# A nanobody against a Poribacteria anti-sigma factor antagonist

The target is an anti-sigma factor antagonist from a Poribacteria bacterium, or possibly one domain of that protein.

Target sequence: MQVNVRHKGNITILDIEGKVIGADALALKSIIDQQIEAANNEAEQEEKLNLILNMERVQMMDSSGLGVLVASYTTIRRNDGRVVLLNLGGNIRSLIVMAKLMTIFDCYNTEAEAIGHFL

Starting nanobody: QVQLQESGGGLVQAGGSLRLSCAASGSISSFDVLGWYRQAPGKEREFVAAILSGGTLKYRDSVKGRFTISRDNAKNTVYLQMNSLKPEDTAVYYCAAGRVSDSTIFDYWGQGTQVTVSS

Structure prediction before any mutation:
């Protein structure tokens, strides 16, 4: 699993590539927690984490991966942040639907639309 | 560099209407986000409306149903139709534009046009 971190203004974008299973799900959780900590440590302002998870290149997720998404959502919302999903593939979308998580996550098909969530 | 210039501001009575225009010196079709912000004296600049690539429209809640953003790509112009104006809408209105490839959400800003709504 590879994760590229991008910033666009006050928005953080994680470009996730590969399989989010087992230990890689925990690695993804650690990366997300680092972004939460970075947002909480902004000295001059109460910076809320605005997170886009770019799922375009996610090939597979297991129950550990889905659990990380839910746990991360909960932690981000507890810190008054927002998180959205971008570019869900058909298989990953089906997993999220079957897990009844579509009511939790806002999902977008373009980066511009995902950015629009935080306007 | 694309330059943005607003026009159409002025003095209007409460309940009245104004149409703001934002002329761009180049093509607006390449932008992923086109929008309007406003700033009242002593207040921070605030989001008003945006057009996202793909056609999605976003509005600040306080202007929904009263304001309409639109664009004319042939004229390289963005519009803000403001109906049912209230004294609280008094501000300098700024046109803004950005691309997803840029480091900020909005990289290009106009000089602003004053809108004053009298009771």
């Amino acid at each position: 699993m590879q994760v590229n971190v991008r910033h666009k203004g006050n928005i953080t974008i994680l470009d996730i590539e590969g399989k989010v299973i087992g230990a890689d799900a925990l690695a993804l959780k650690s990366i997300i927690d680092q972004q939460i900590e970075a947002a909480n440590n902004e000295a001059e302002q109460e910076e809320k984490l605005n997170l886009i998870l770019n799922m375009e290149r996610v090939q597979m997720m297991d129950s550990s991966g889905l659990g990380v998404l839910v746990a991360s959502y909960t932690t981000i919302r507890r810190n008054d942040g927002r998180v959205v999903l971008l570019n869900l593939g058909g298989n990953i979308r089906s997993l999220i639907v079957m897990a009844k998580l579509m009511t939790i996550f806002d999902c977008y098909n373009t980066e511009a639309e995902a950015i629009g969530h935080f306007l | 560099q694309v330059q943005l210039q607003e026009s159409g501001g002025g003095l209007v009575q409460a309940g009245g209407s104004l149409r703001l225009s934002c002329a761009a010196s180049g093509s607006i079709s390449s932008f992923d986000v086109l929008g309007w912000y406003r700033q009242a004296p002593g207040k921070e600049r605030e989001f008003v409306a945006a057009i996202l690539s793909g056609g999605t429209l976003k509005y600040r809640d306080s202007v929904k149903g009263r304001f309409t953003i639109s664009r004319d790509n042939a004229k390289n112009t963005v519009y803000l139709q403001m109906n049912s104006l209230k004294p609280e809408d008094t501000a300098v209105y700024y046109c803004a534009a950005g691309r997803v490839s840029d480091s900020t959400i909005f990289d290009y800003w106009g000089q602003g046009t004053q809108v004053t709504v009298s009771s």

Numbering runs sequentially along each chain and follows no antibody scheme. The site joins two stretches of the target: a strand-and-loop segment from His7 to Ile11, and a helix spanning Glu111 to His117, with Leu119 in the loop beyond. Nothing here is measured experimentally; both structures and binding effects are computational predictions.

In the starting model, the nanobody's CDR3 makes backbone hydrogen bonds to target Lys8 and rests Val100 and Ile105 against the site. In CDR2, Leu52 lies on the helix and Thr56 hydrogen-bonds to target Glu113. Framework Phe47 and CDR3 Phe106 cover target Leu119. Each design mutates the baseline, meaning the best nanobody so far.

## CDR3 along the strand and helix

The first design changes Ile105 to Leu. The isoleucine sits against target Lys8, Ile11 and Ile115. For this variant, the interface is predicted to bind worse. No reliable pose emerges, so the new contacts are unknown. Since the two side chains are isomers, shape probably matters here as well as hydrophobicity.

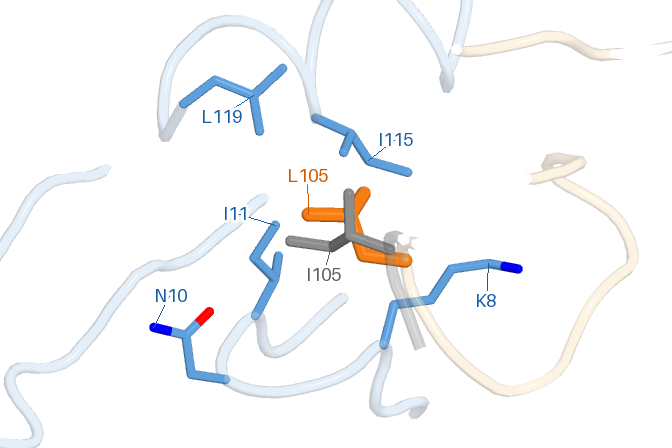
Ile105 to Leu, with the old side chain in gray, the new one in orange and target residues, including Lys8, Ile11 and Ile115, in blue. Each close-up shows one of several predicted models, with close polar atoms joined by dashes; the text follows the consensus of the predictions, so the two can differ.

Next come Arg99 to Tyr, Val100 to Ile and Ser101 to Ile. Arg99 and Val100 make backbone hydrogen bonds to target Lys8, which Ser101 only grazes, and Val100 also rests on target Glu111 and Ala112. Against the baseline, this variant loses on predicted affinity. It cannot be placed with confidence. Added bulk may disturb the loop, but no single mutation can be blamed.

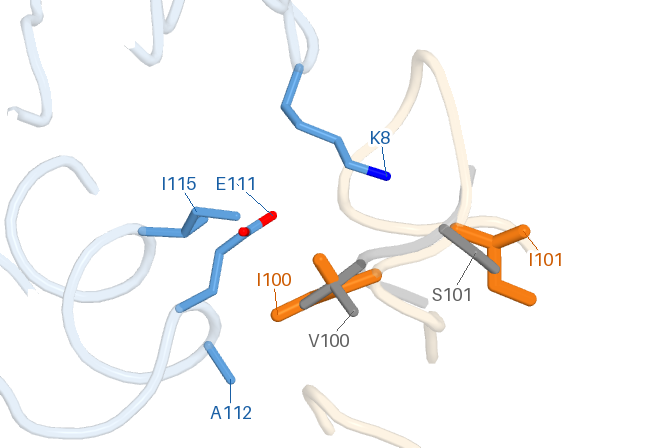
Val100 to Ile and Ser101 to Ile, beside target Lys8, Glu111, Ala112 and Ile115.

## CDR1 and the neighboring loops

In CDR1, Val33 to Leu lengthens a side chain that just reaches target Leu119. There is reason to expect much stronger binding, and this design becomes the baseline. Leu33 lightly touches target Ala112 and Ile115, while nanobody Phe106 loses its packing against Leu119. Those contacts do not explain so large a gain; perhaps leucine helps the loops settle against the helix.

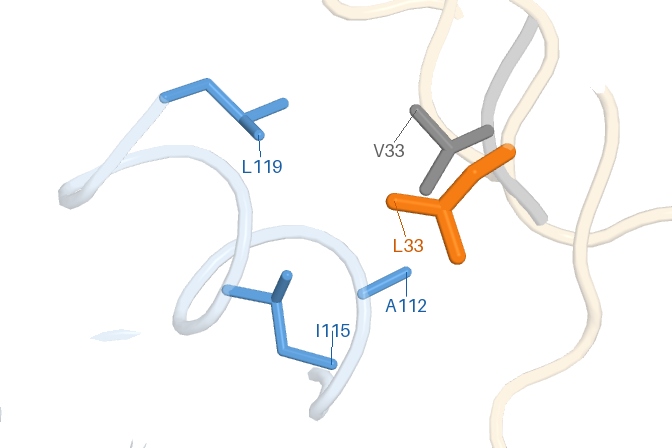
Val33 to Leu, with target Ala112, Ile115 and Leu119.

Ser103 to Asn alters a CDR3 residue that skims target His7, Lys8 and Gly9. No real effect on affinity is expected, and serine stays. Asparagine makes the same glancing contacts, suggesting that this side chain contributes little.

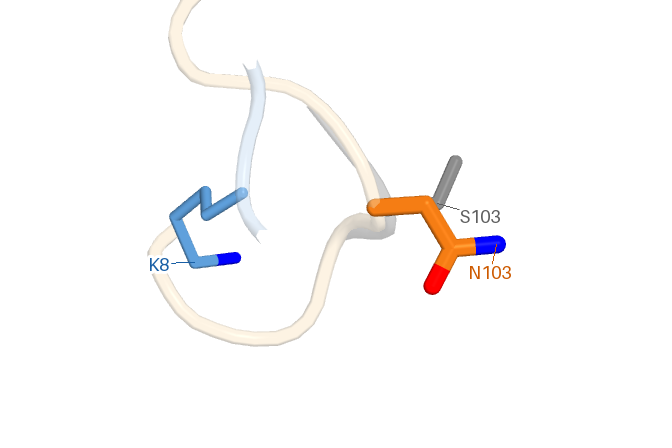
Ser103 to Asn, near target Lys8.

Another design combines Asp32 to Leu, Val100 to Glu and Ser103 to Asn. Asp32 brushes target Ala112, Val100 lies on Glu111 and Ala112, and Ser103 skirts the strand. The modelled interface binds worse. Leu32 now presses on target Ala112, and Asn103 bonds to Gly9, backbone to backbone. Glu100 keeps the backbone bond to Lys8 but brings its negative charge close to target Glu111. Repulsion in place of packing is a plausible cause, though this design does not isolate it.

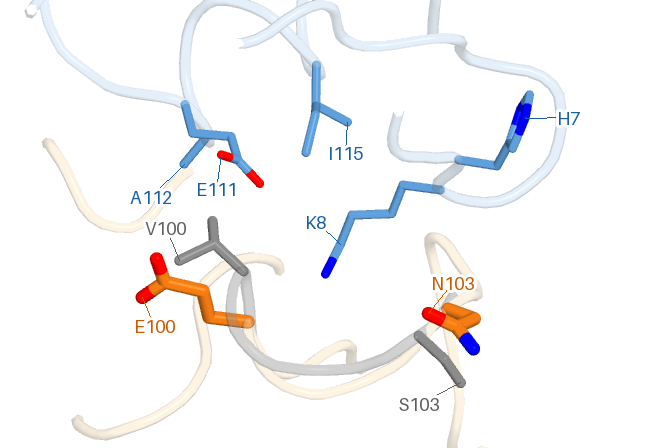
Val100 to Glu and Ser103 to Asn, with target residues including Lys8, Glu111 and Ala112.

Leu52 to Asp, Asp102 to Glu and Thr104 to Tyr come together. Leu52 covers target Glu113 and Gly116, Asp102 has a backbone hydrogen bond to Lys8, and Thr104 grazes Lys8 and Gly9. Against the baseline, the variant loses heavily on computed affinity. There is no trustworthy pose to inspect. An aspartate beside target Glu113 could be repelled, but the CDR3 mutations may contribute too.

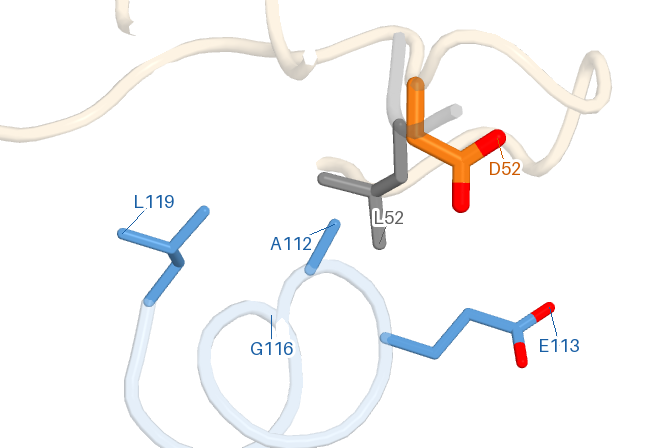
Leu52 to Asp, with the variant laid onto the earlier design's pose beside target Ala112, Glu113, Gly116 and Leu119.

## Around target Lys8, Ile11 and Ala112

Ile105 to Met puts a flexible, unbranched chain where isoleucine meets target Lys8, Ile11 and Ile115. We can expect this to weaken binding. Methionine retains Ile11 and Ile115 but trades Lys8 for Leu119. As with leucine, the likely problem is losing isoleucine's compact shape, which branches right next to the backbone.

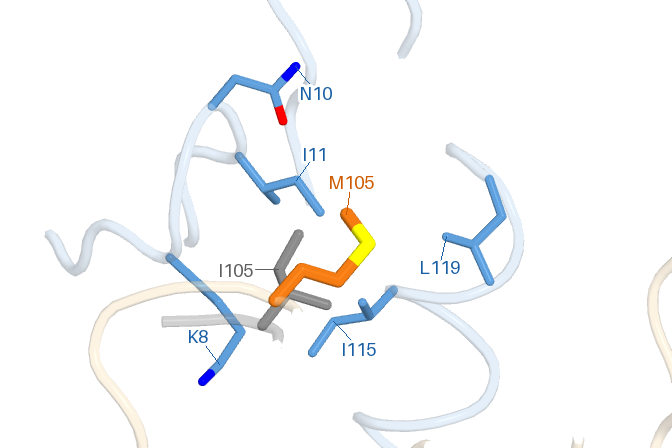
Ile105 to Met, among target Lys8, Asn10, Ile11, Ile115 and Leu119.

Asp102 to Gly removes the side chain from a residue that holds target Lys8 by a backbone hydrogen bond. The predicted effect on affinity is beneficial, and Gly102 joins Leu33 in the baseline. The bond persists, so the contacts offer no explanation. Glycine allows backbone angles that other residues disfavor, and may let the loop turn with less strain.

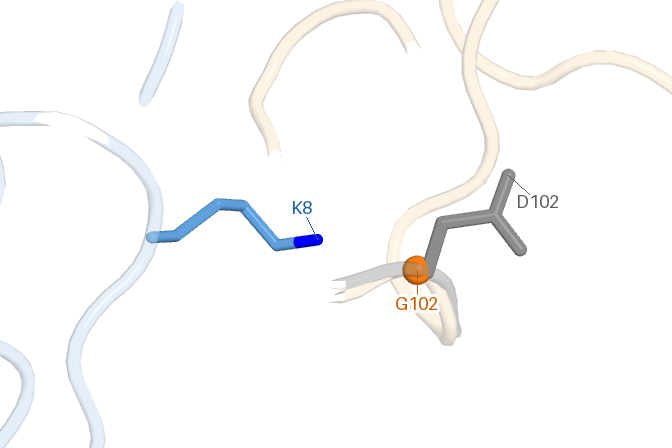
Asp102 to Gly, beside target Lys8.

Ile105 to Tyr brings an aromatic ring to the patch formed by target Lys8, Ile11 and Ile115. This variant's interface is computed to bind worse. Tyrosine spreads over target Gly9, Ile11, Ile115, Phe118 and Leu119 and hydrogen-bonds to Asn10, yet gives up the packing against Lys8. Wider reach apparently cannot replace isoleucine's fit.

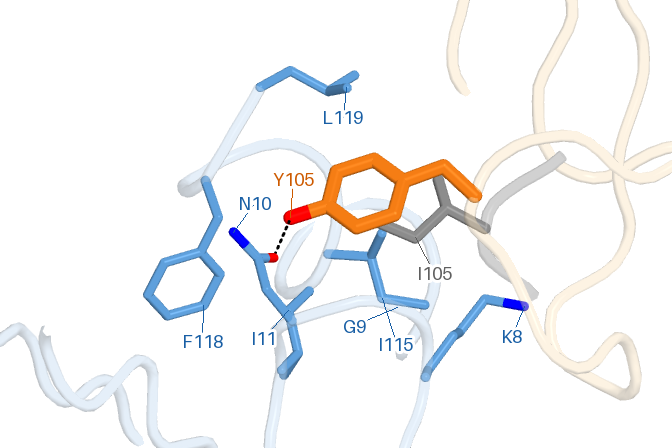
Ile105 to Tyr, with target Lys8 through Ile11, Ile115, Phe118 and Leu119.

Gly102 to Tyr adds a large side chain at a backbone contact with target Lys8. The variant loses to the baseline on predicted affinity. The hydrogen bond again survives, and the ring gains no packing. With both aspartate and tyrosine behind glycine, backbone freedom seems the likeliest requirement.

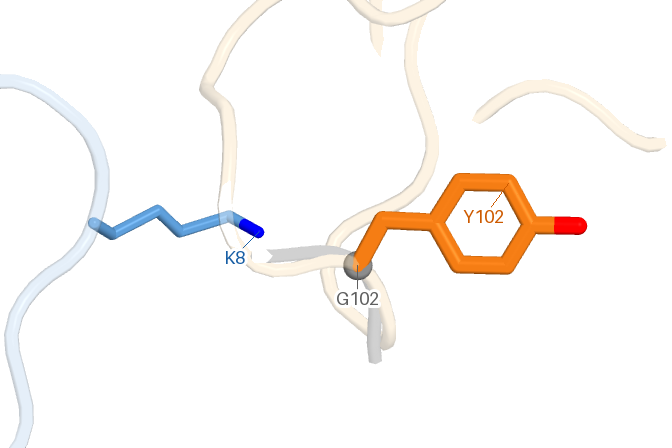
Gly102 to Tyr, beside target Lys8.

Val100 to Tyr enlarges the residue that lies on target Glu111 and Ala112 and makes a backbone bond to Lys8. There is reason to expect far weaker binding. Tyrosine keeps those contacts and even adds a hydrogen bond to the Ala112 backbone, so they do not account for the loss. The ring may be too large to let the surrounding loops seat well.

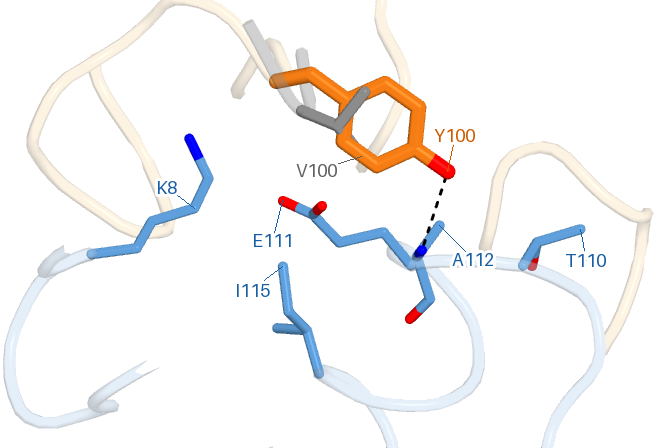
Val100 to Tyr, with target Lys8, Thr110, Glu111, Ala112 and Ile115.

Asp32 to Tyr changes a CDR1 residue in faint contact with target Ala112. The expected effect on affinity is severely detrimental. The pose is too uncertain to interpret. Leucine here also belongs to a design predicted to bind worse, so this position may prefer something small and polar.

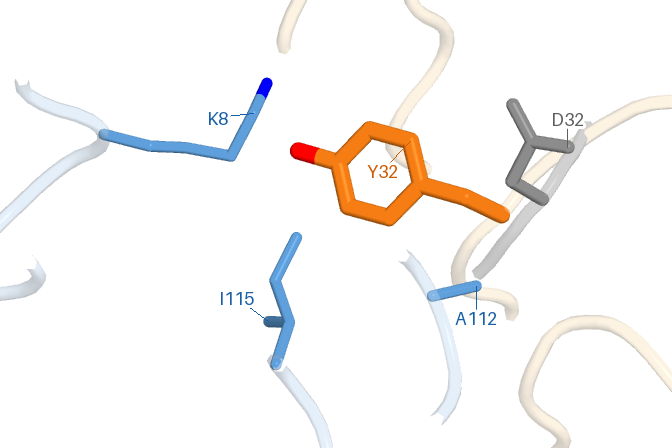
Asp32 to Tyr, with the variant superposed on the earlier design's pose near target Lys8, Ala112 and Ile115.

Ser103 to Asp places a charge where serine skims target His7, Lys8 and Gly9. The modelled interface binds about the same, so the baseline stands. Asp103 forms a main-chain hydrogen bond with target Gly9, which apparently adds little.

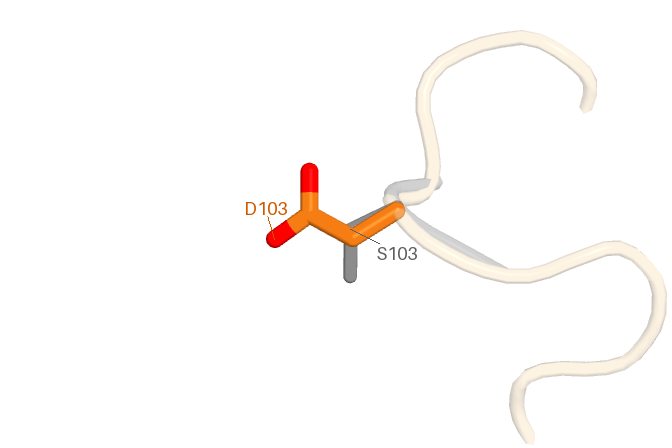
Ser103 to Asp, with no target residue close enough to be drawn.

## CDR2 on the helix and the CDR3 rim

The next design joins Gly54 to Ser, Arg99 to Gln and Thr104 to Glu. Gly54 just reaches target Glu113, while in this baseline both Arg99 and Thr104 make backbone hydrogen bonds to target Lys8. The variant wins on predicted affinity, and all three mutations are carried forward.

Ser54 now hydrogen-bonds to Glu113, and Gln99 preserves the Lys8 bond. Glu104 only grazes Lys8 and Gly9, and nanobody Leu52 loses its packing against target Gly116. A hydroxyl is a natural partner for the Glu113 carboxylate and may explain the gain, but the credit belongs to the set.

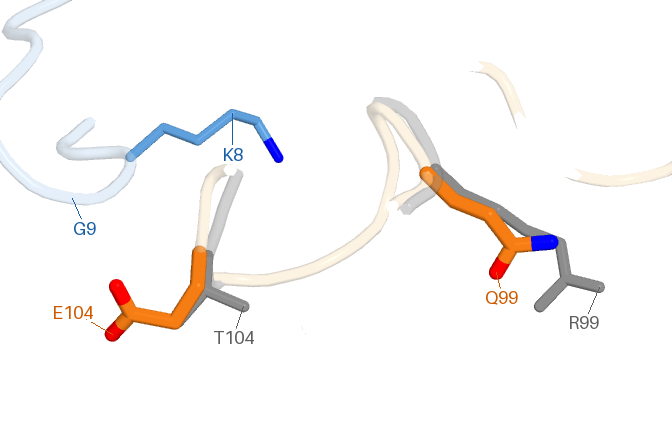
Thr104 to Glu and Arg99 to Gln, near target Lys8 and Gly9.

Ala50 to Ser, Lys58 to Leu and Ser103 to Gln follow. Ala50 brushes target Leu119, Lys58 hydrogen-bonds to the backbone of target Gly116, and Ser103 skirts His7 through Gly9. Together these are expected to make binding weaker. Ser50 and Gln103 keep the same light contacts, while Leu58 lies against Gly116 and Leu119 without the hydrogen bond. Lysine suits the exposed carbonyls near a helix end, so its loss is a reasonable suspect, though untested alone.

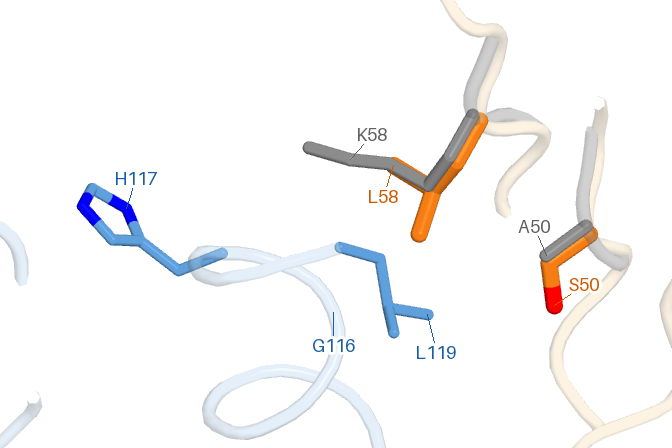
Lys58 to Leu and Ala50 to Ser, with target Gly116, His117 and Leu119.

Leu52 to Phe enlarges the side chain resting on target Glu113. The computed effect on affinity is detrimental. The ring covers target Ala112, Glu113 and Gly116, and nanobody Lys58 and Ser103 gain bonds to the backbones of His117 and Gly9, respectively. However, nanobody Val100 loses its packing against Glu111 and Ala112. The interface seems to shift at CDR3's expense.

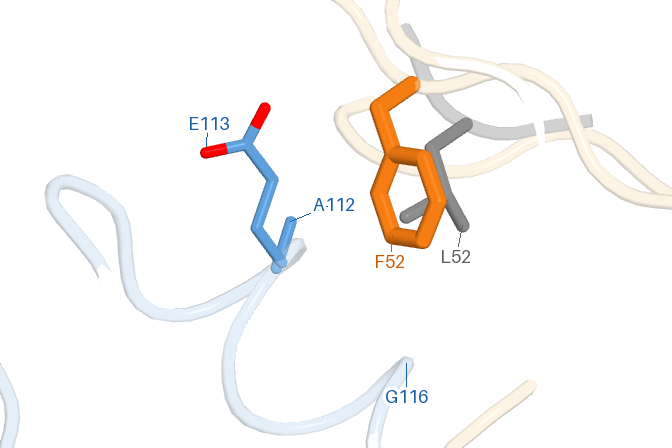
Leu52 to Phe, against target Ala112, Glu113 and Gly116.

Leu52 to Thr puts a smaller, polar residue at the same Glu113 contact. This interface is predicted to bind worse. Threonine meets target Ala112 and Glu113 and hydrogen-bonds to the latter. Nanobody Asp32 settles onto Ala112, and Ser103 gains its main-chain bond with target Gly9. Once more Val100 loses its hold on Glu111 and Ala112, which probably outweighs the additions.

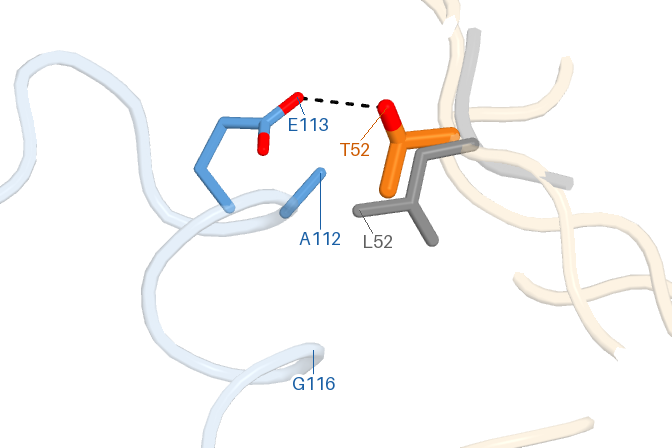
Leu52 to Thr, against target Ala112, Glu113 and Gly116.

Ser103 to Thr adds a methyl group to the residue skimming target His7, Lys8 and Gly9. It roughly ties with the baseline on modelled affinity and is not kept. Like aspartate, threonine gains the backbone bond to Gly9 without evident benefit, as one might expect at a tolerant rim position.

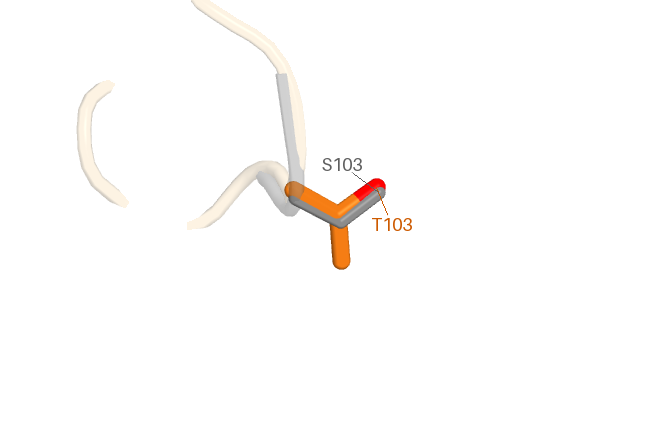
Ser103 to Thr, with no target residue near enough to show.

Leu52 to Ile moves the branch point of the side chain lying on target Glu113. Binding is expected to be neither stronger nor weaker, and leucine stays. Isoleucine contacts target Ala112 as well as Glu113, and nanobody Val100 keeps its packing. A medium-sized aliphatic residue seems to be enough here.

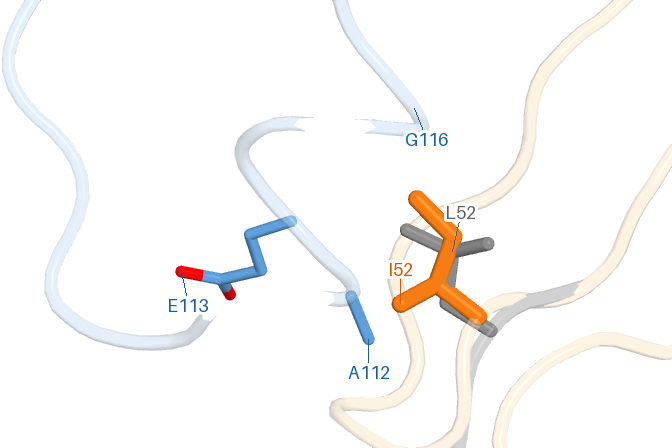
Leu52 to Ile, against target Ala112, Glu113 and Gly116.

## The whole interface

The best design carries Val33 to Leu, Gly54 to Ser, Arg99 to Gln, Asp102 to Gly and Thr104 to Glu. It is predicted to bind far better than the start, with moderate confidence in the modelled interface.

Final nanobody: QVQLQESGGGLVQAGGSLRLSCAASGSISSFDLLGWYRQAPGKEREFVAAILSSGTLKYRDSVKGRFTISRDNAKNTVYLQMNSLKPEDTAVYYCAAGQVSGSEIFDYWGQGTQVTVSS

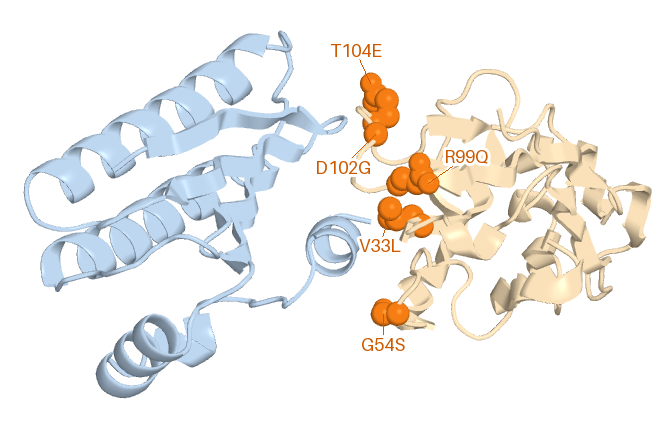
The final complex, with the target in pale blue, the nanobody in pale orange and side chains that differ from the start as orange spheres.

The predictions favor a CDR3 that holds target Lys8 through backbone hydrogen bonds from positions 99, 100 and 102, with glycine at 102. They favor compact, branched hydrophobic residues alongside: Val100 on target Glu111 and Ala112, and Ile105 on target Lys8, Ile11 and Ile115. Leucine is strongly preferred to valine at nanobody position 33, while Phe47, never varied, covers target Leu119.

In CDR2, the favored arrangement is leucine or isoleucine at 52, hydroxyls at 54 and 56 facing target Glu113, and Lys58 reaching the target's Gly116 backbone. Support for Ser54 and Lys58 comes only from combined mutations, and Thr56 is never changed. Position 103 accepts several small polar residues.

The predictions argue against aromatic residues at nanobody positions 32, 52, 100, 102 and 105, against threonine at 52, and against even leucine or methionine at 105. More tentatively, they disfavor acidic side chains facing target Glu111 or Glu113. Extra contacts are not enough to improve predicted binding, particularly when they cost the packing of Val100 or Ile105.